A binder for this site on the polymerase beta nucleotidyltransferase domain-containing protein from Methanosarcinales faced a problem of mixed chemistry. Nonpolar side chains, exposed backbone groups and charges of both signs lay close together, and covering a polar group costs it its water. The effects on binding described here were estimated from modeled structures, and neither structures nor effects were tested experimentally.

Target sequence: MDETPTTLDEIAGKIVNTIHPEKIIIFGSPAYSEPTEKSDIGILVIMETAKREIERIVVVNKLIREHRKKIDFNILVKTPAEVKHRLEICDPVISETISIGKVLARRKITHKTTKPLIT

Starting minibinder: SEMLEEILDLLSYLISLVNEAGVRIMHALRGASRRTRRRVRRRINRIRRSLKRMRRAALAAMEAEAQ

The predicted pose of the binder on its target:
Amino acid sequence: MDETPTTLDEIAGKIVNTIHPEKIIIFGSPAYSEPTEKSDIGILVIMETAKREIERIVVVNKLIREHRKKIDFNILVKTPAEVKHRLEICDPVISETISIGKVLARRKITHKTTKPLIT
Amino acid sequence: SEMLEEILDLLSYLISLVNEAGVRIMHALRGASRRTRRRVRRRINRIRRSLKRMRRAALAAMEAEAQ
Repeated sequence: MDETPTTLDEIAGKIVNTIHPEKIIIFGSPAYSEPTEKSDIGILVIMETAKREIERIVVVNKLIREHRKKIDFNILVKTPAEVKHRLEICDPVISETISIGKVLARRKITHKTTKPLIT
Repeated sequence: SEMLEEILDLLSYLISLVNEAGVRIMHALRGASRRTRRRVRRRINRIRRSLKRMRRAALAAMEAEAQ
């Protein structure tokens, strides 16, 4: 219910201000999933990090803790090199996320309001 | 509690892994029969739903402790 642009903007702000990612992309539930009243919101955070994947997810979970009551989030945190590699091998997860996802935040980009298109 | 937070983090990671694996599995099955694809998709979605239910339960338990 609180999937409004304001909620996503708050999440993006927390992530940007705390871990300073290169880019944040939102994307929908996996294509094979069943439509439901409550859809997943995928968040891909692209940032430099030496942490293991589970450790990255722990950090982001803490930042969005209060938002998780209302919305199911699926978190991916990848480095720029990992994204590049996945695109080179045509990985369907990363390829779809980049192709149809919406950029929510980008380093050195002015804010942009996305329309509330999540239904 | 610290244990509930760890469980919640683990569940988030597991859901992410299943989501990624599901996409890759369904992609690998693009040439399989409609029946096979449907059966595998249903099993993957069943696993996803179970993990999401456990995550909601862990979150609810954490919120009850915080009150």

The binder's first helix ran from the target's Arg65 and Asn61, past Ile54 and Ile57, to Pro92 and Val93. Its second helix reached the target's Tyr32, Asp40 and Asp72. Each design carried substitutions in the best binder so far, called the template, which was initially the starting sequence.

When the binder underwent Asn45 to Asp, its complex was predicted to form less readily. In the second helix, Asn45 had rested on the target's Tyr32 and hydrogen-bonded to its backbone. Asp only grazed Tyr32 and Glu34, and the binder's Asn19 also lost its bond to Tyr32. A carboxylate cannot donate a hydrogen bond as an amide does, which may explain the loss.

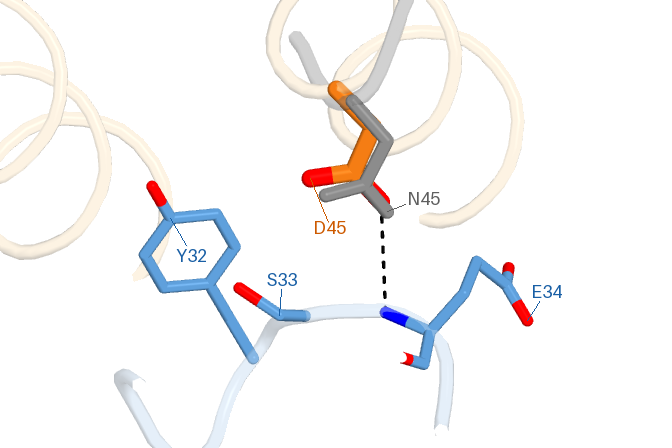
Asn45 to Asp near Tyr32, Ser33 and Glu34, with the old side chain gray, the new one orange and target residues blue. Throughout, dashed lines are the polar contacts of just the one model drawn; a bond that most other predictions lack is treated as absent in the text.

With Ser16 to Gln in place, the modeled binder engaged the target about as well as the template did. Midway along the first helix, a hydrogen bond to the backbone of the target's Ile75 gave way to packing on Leu76. The exchange was apparently even, and Ser16 stayed.

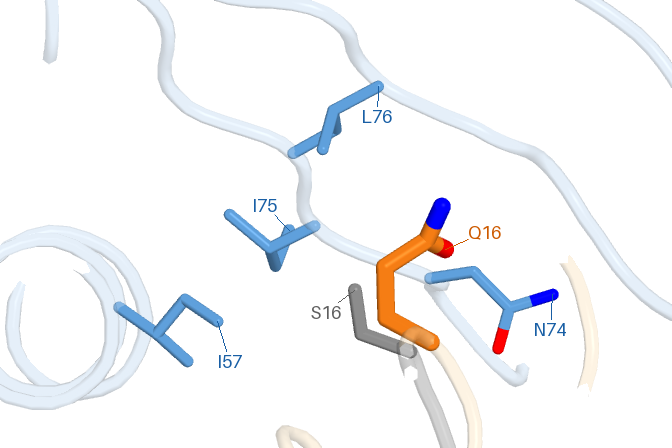
Ser16 to Gln beside the target's Ile57, Asn74, Ile75 and Leu76.

The Tyr13 to Glu design had an estimated affinity far below the template's. The ring had lain against the target's Glu53, Ile54 and Ile57. Glu touched Ile54, Ile57 and Val58, probably an expensive setting for a charge, and the binder's Asp9 and Ser12 lost their hydrogen bonds to the target's Asn61.

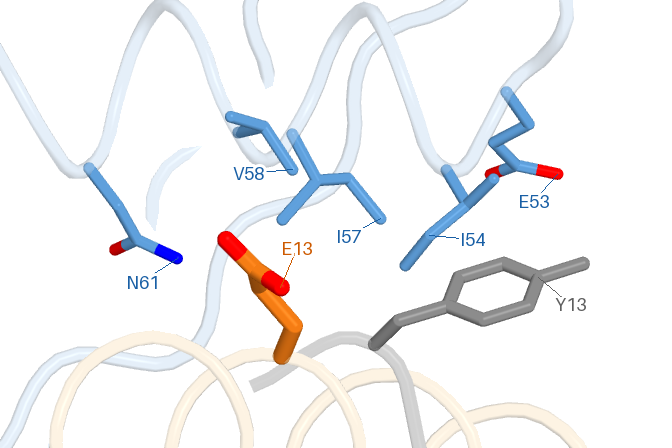
Tyr13 to Glu among the target's Glu53, Ile54, Ile57, Val58 and Asn61.

What followed Leu8 to Tyr, Glu20 to Gln and Met62 to Leu was a steep fall in predicted binding. Leu8 and Met62 had hardly reached the target, while Glu20 had paired with its Lys78 and touched Leu76 and Val93, close to the like charge of Glu53. The design could not be placed reliably, so contacts offered no explanation.

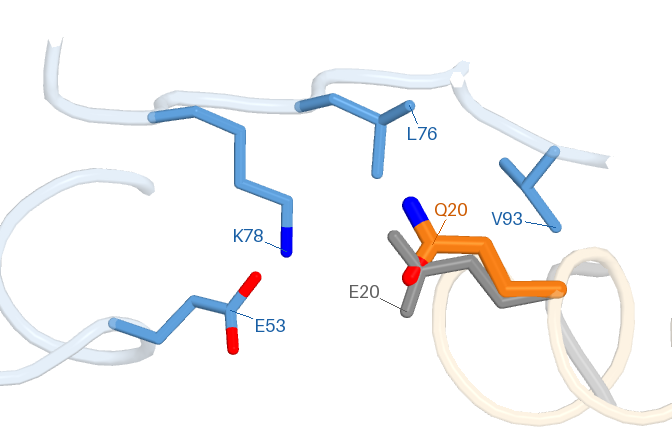
Glu20 to Gln, laid onto the template's pose, near the target's Glu53, Leu76, Lys78 and Val93.

After Arg41 to Lys and Asn45 to Asp, the computed affinity was lower. Both original residues had leaned on the target's Tyr32. Lys41 now merely brushed the target's Glu34, and Asp45 put a negative charge near that same acid. Since Asp45 had already lowered the prediction alone, the part played by Lys41 was uncertain.

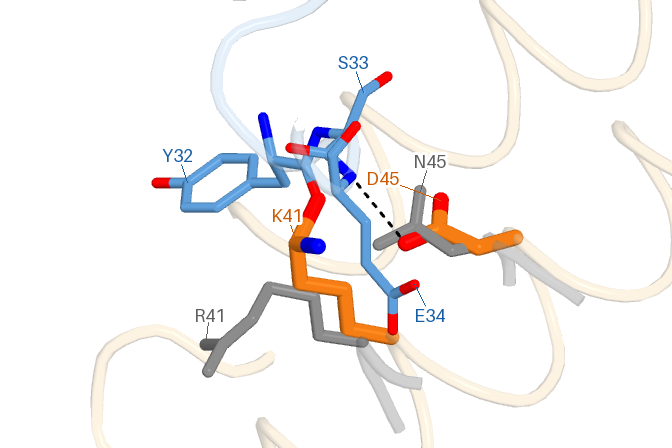
Asn45 to Asp and Arg41 to Lys by the target's Tyr32, Ser33 and Glu34.

For Gly22 to Tyr, the prediction was a loss of affinity. Gly22 had scarcely met the target's Tyr32, whereas the new ring packed against it and bonded to its backbone. However, the binder's Asn19 lost its hold on Pro30 and Tyr32, suggesting that the added bulk displaced existing contacts.

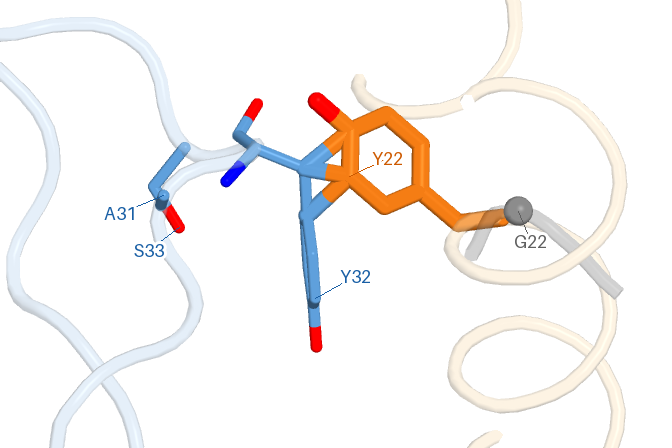
Gly22 to Tyr beside the target's Ala31, Tyr32 and Ser33.

When the binder underwent Ser12 to Thr, the complex was expected to form more readily. Thr kept the hydrogen bond to the target's Asn61 and added packing against Ile57, Asn61 and Ile75. Its extra methyl group probably filled a little space without sacrificing the hydroxyl. This design became the template.

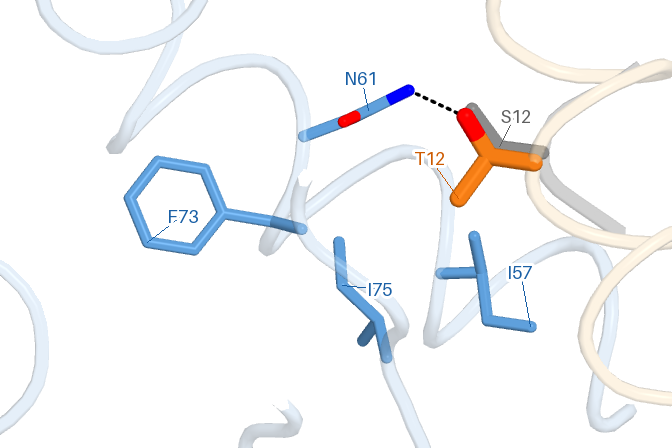
Ser12 to Thr among the target's Ile57, Asn61, Phe73 and Ile75.

With Glu20 to Gln, Arg48 to Ser and Glu63 to Ile in place, predicted engagement was far worse than the template's. The original residues had contacted, respectively, the target's Lys78 and its neighbors; Pro30, Tyr32 and Glu37; and Lys69. No dependable arrangement emerged, and the effect could not be assigned to one substitution.

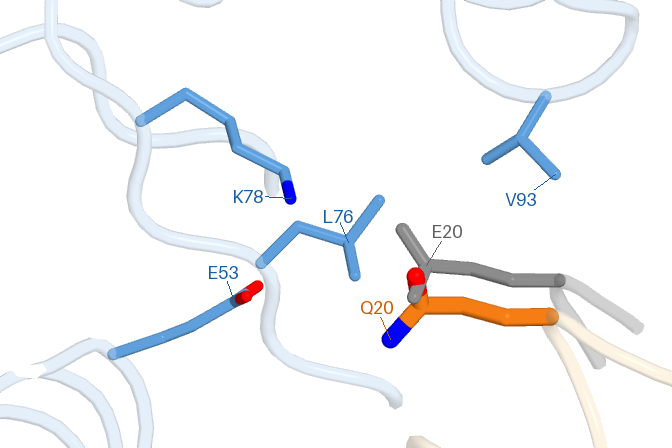
Glu20 to Gln near the target's Glu53, Leu76, Lys78 and Val93.

The design with Asn19 to Met and His27 to Val had a much lower estimated affinity than the template. Val27 still touched the target's Pro92, as His had. Met19 kept contact with Pro30 and reached Asn74, but the backbone hydrogen bond with Tyr32 disappeared. That loss may have mattered, although neither substitution was tried alone.

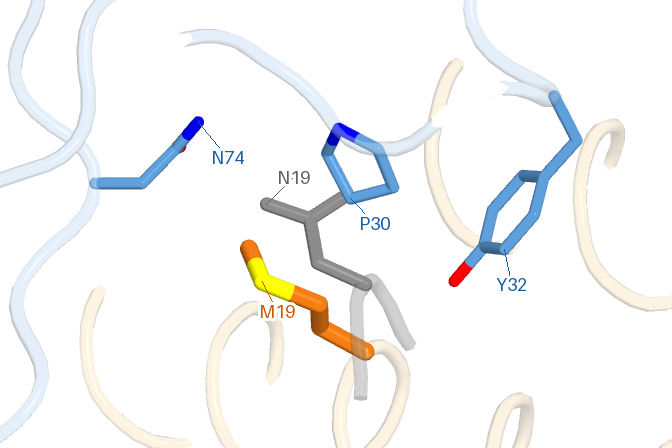
Asn19 to Met beside the target's Pro30, Tyr32 and Asn74.

What Val23 to Tyr and Arg55 to Ser did to predicted binding was to lower it. Tyr23 retained valine's contacts with the target's Tyr32, Pro92 and Val93, reached Pro30 and hydrogen-bonded to Glu96. Ser55 exchanged links to the target's Asp72 and Phe73 backbone for a bond to Arg68. The binder's Asn45 also stopped packing on Tyr32, so the ring's broader reach came amid losses elsewhere.

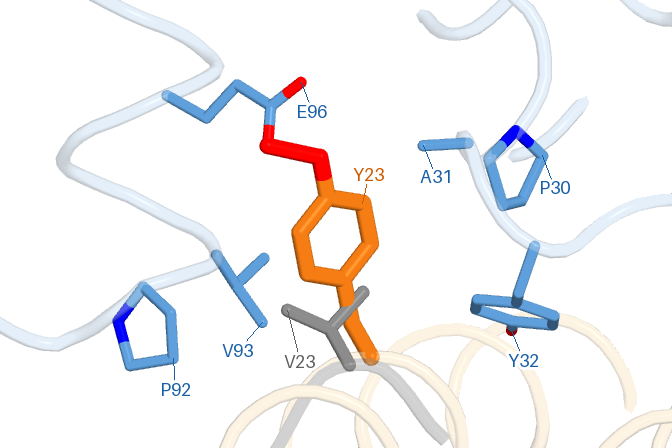
Val23 to Tyr among the target's Pro30, Tyr32, Pro92, Val93 and Glu96.

After Arg48 to Tyr, the modeled affinity was lower. Arg48 had laid its long chain against the target's Pro30 and Tyr32 while forming a salt bridge with Glu37. Tyr hydrogen-bonded to Asp40 and Asn74 instead, and the binder's Asn45 lost its bond to Tyr32. Neutral hydrogen bonds seemed an inadequate replacement.

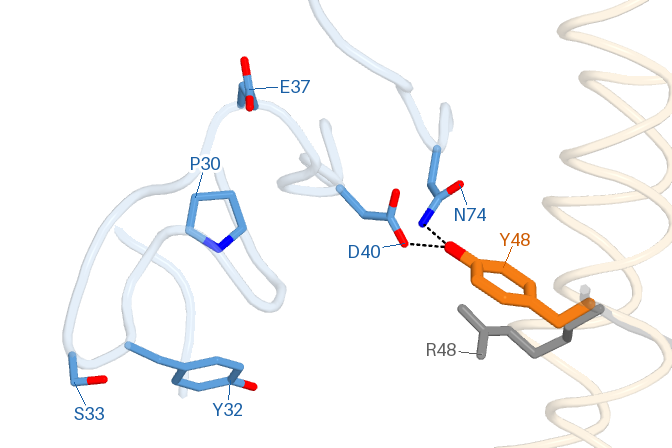
Arg48 to Tyr near the target's Pro30, Tyr32, Glu37, Asp40 and Asn74.

For Arg48 to Lys, the predicted outcome was a drop in affinity. Lys preserved the charge but only hydrogen-bonded to the target's Ser33, without the former packing or salt bridge. Charge alone therefore seemed insufficient, and arginine's reach and flat guanidinium group probably counted too.

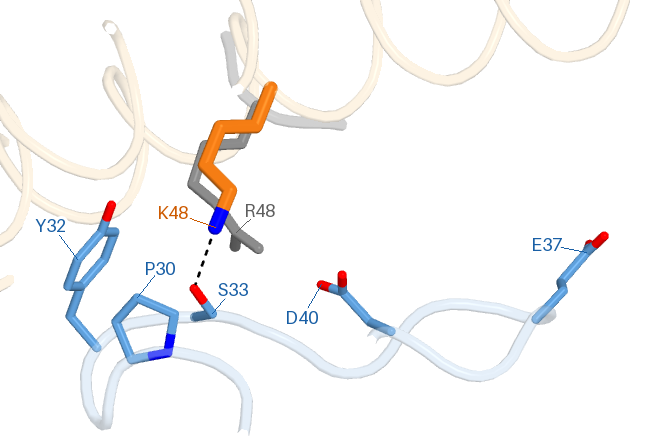
Arg48 to Lys near the target's Pro30, Tyr32, Ser33, Glu37 and Asp40.

When the binder underwent Tyr13 to Arg, Arg41 to Ile and Ile44 to Gln, the complex was predicted to form far less readily. Tyr13 had covered the target's Ile54 and Ile57, and the other two had flanked Tyr32. Disturbing both regions was a plausible cause, but the model gave no trustworthy placement to examine.

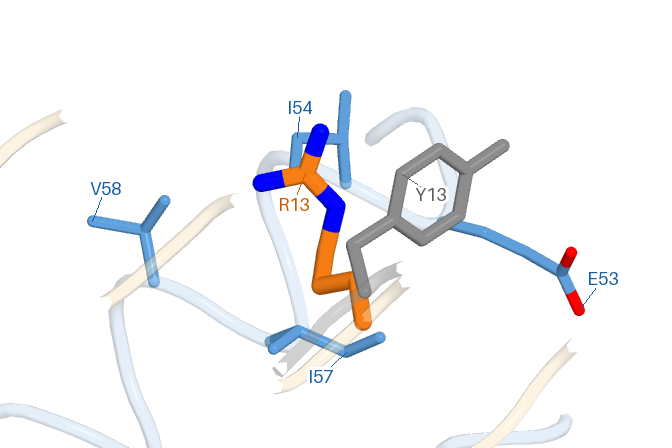
Tyr13 to Arg, laid onto the template's pose, by the target's Glu53, Ile54, Ile57 and Val58.

With Thr12 to Tyr, Arg24 to Asn and Arg49 to Tyr in place, modeled engagement was much poorer than the template's. Tyr12 reached the target's Arg68 and Phe73 but gave up the hydrogen bond to Asn61. Asn24 bonded to Arg86 in place of a salt bridge with Asp91, and Tyr49 abandoned Glu37. Any of these lost polar links could have contributed.

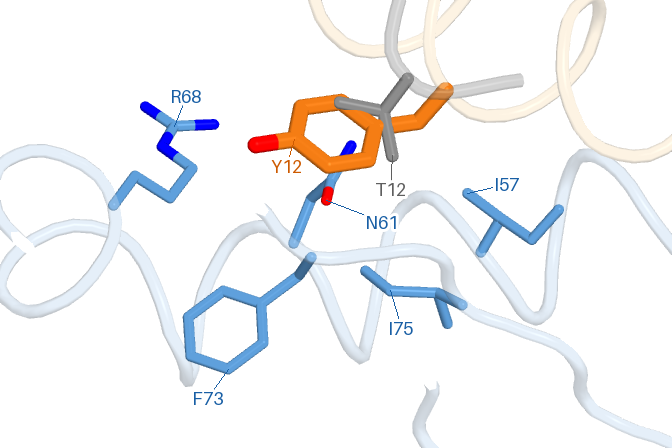
Thr12 to Tyr among the target's Ile57, Asn61, Arg68, Phe73 and Ile75.

The design with Leu8 to Asp and Arg55 to Gln had a higher estimated affinity than the template. Leu8 had only skimmed the target's Asn61 and Arg68, whereas Asp hydrogen-bonded to Asn61 and formed salt bridges with Arg65 and Arg68, which the binder's Glu5 relinquished. Gln55 left the target's Asp72 and Phe73 to rest on Arg68. An acid plausibly suited this basic patch, though the substitutions were not separated. Both entered the template.

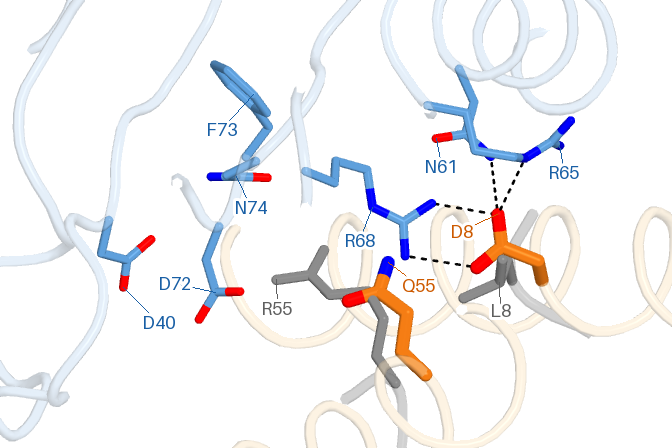
Leu8 to Asp and Arg55 to Gln near the target's Asn61, Arg65, Arg68, Asp72 and Phe73.

What came of Tyr13 to Leu, Arg24 to Tyr and Arg48 to Gln was a large decline in computed binding. Leu13 held the target's Ile54 but not Ile57. Tyr24 reduced the salt bridge with Asp91 to a hydrogen bond. Gln48 lost the pairing with Asp40 that Arg had made in this template, and hardly reached Tyr32. The damage may well have been shared.

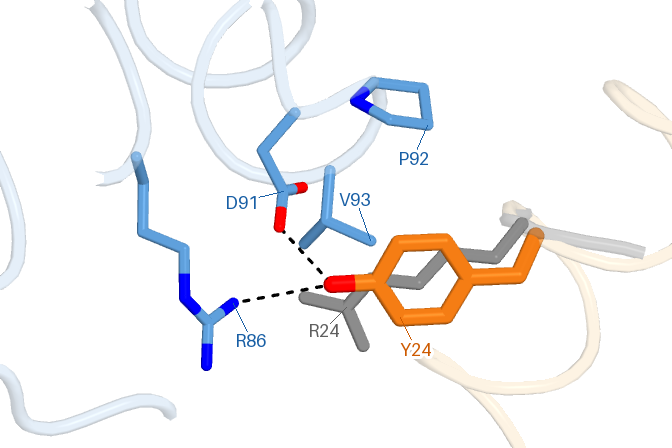
Arg24 to Tyr beside the target's Arg86, Asp91, Pro92 and Val93.

After Arg56 to Leu and Leu59 to Asp, the expected affinity was about the same. Late in the second helix, Arg56 had made only glancing contacts, and Leu made no lasting ones. Asp59 traded packing on the target's Arg65 and Arg68 for a salt bridge with Arg68, seemingly a fair exchange. Neither was carried forward.

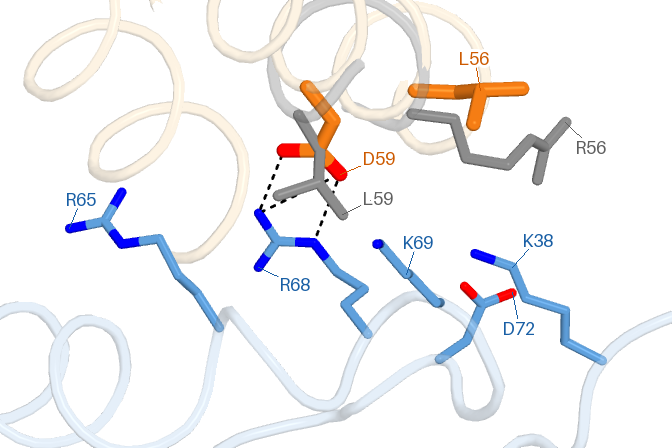
Leu59 to Asp and Arg56 to Leu near the target's Lys38, Arg65, Arg68 and Asp72.

For Asp8 to Glu, Glu20 to Gln and Ser50 to Ala, the prediction was a gain of affinity. Glu8 preserved the links to the target's Asn61, Arg65 and Arg68, while position 50 stayed clear of the target. Gln20 still packed on Leu76 and Val93, shedding both the salt bridge with Lys78 and the like-charge encounter with Glu53. Relief of that repulsion may have helped, but Gln20 had also appeared in two designs that fared far worse, so its own effect remained unknown. All three were kept.

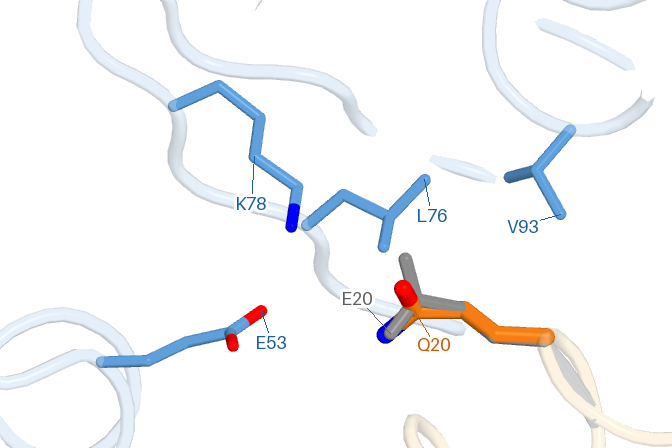
Glu20 to Gln among the target's Glu53, Leu76, Lys78 and Val93.

That design was the best overall, with a confidently modeled interface and predicted binding far better than at the start. It differed from the starting binder in carrying Glu8, Thr12, Gln20, Ala50 and Gln55.

Final sequence: SEMLEEIEDLLTYLISLVNQAGVRIMHALRGASRRTRRRVRRRINRIRRALKRMQRAALAAMEAEAQ

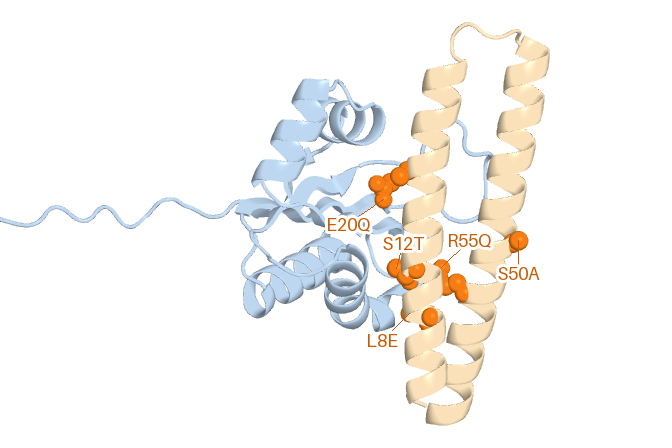
The final complex, with the target pale blue, the binder pale orange and side chains changed from the start as orange spheres.

Along the binder's first helix, the predictions favored acids at positions 8 and 9 facing the target's basic patch around Arg65, a compact hydroxyl-bearing Thr12 against Asn61 and Ile75, and aromatic Tyr13 over Ile54 and Ile57. Farther on, the best design covered the target's Leu76, Pro92 and Val93 with Gln20, Val23 and His27, and paired Arg24 with Asp91. Around the target's Tyr32, the predictions favored keeping the binder's Asn19, Arg41, Ile44 and Asn45, with arginine at 48 to pack and reach a nearby acid. The clearest things to avoid, each tried alone, were an acid at 13 or 45, a bulky ring at 22, and lysine or tyrosine at 48.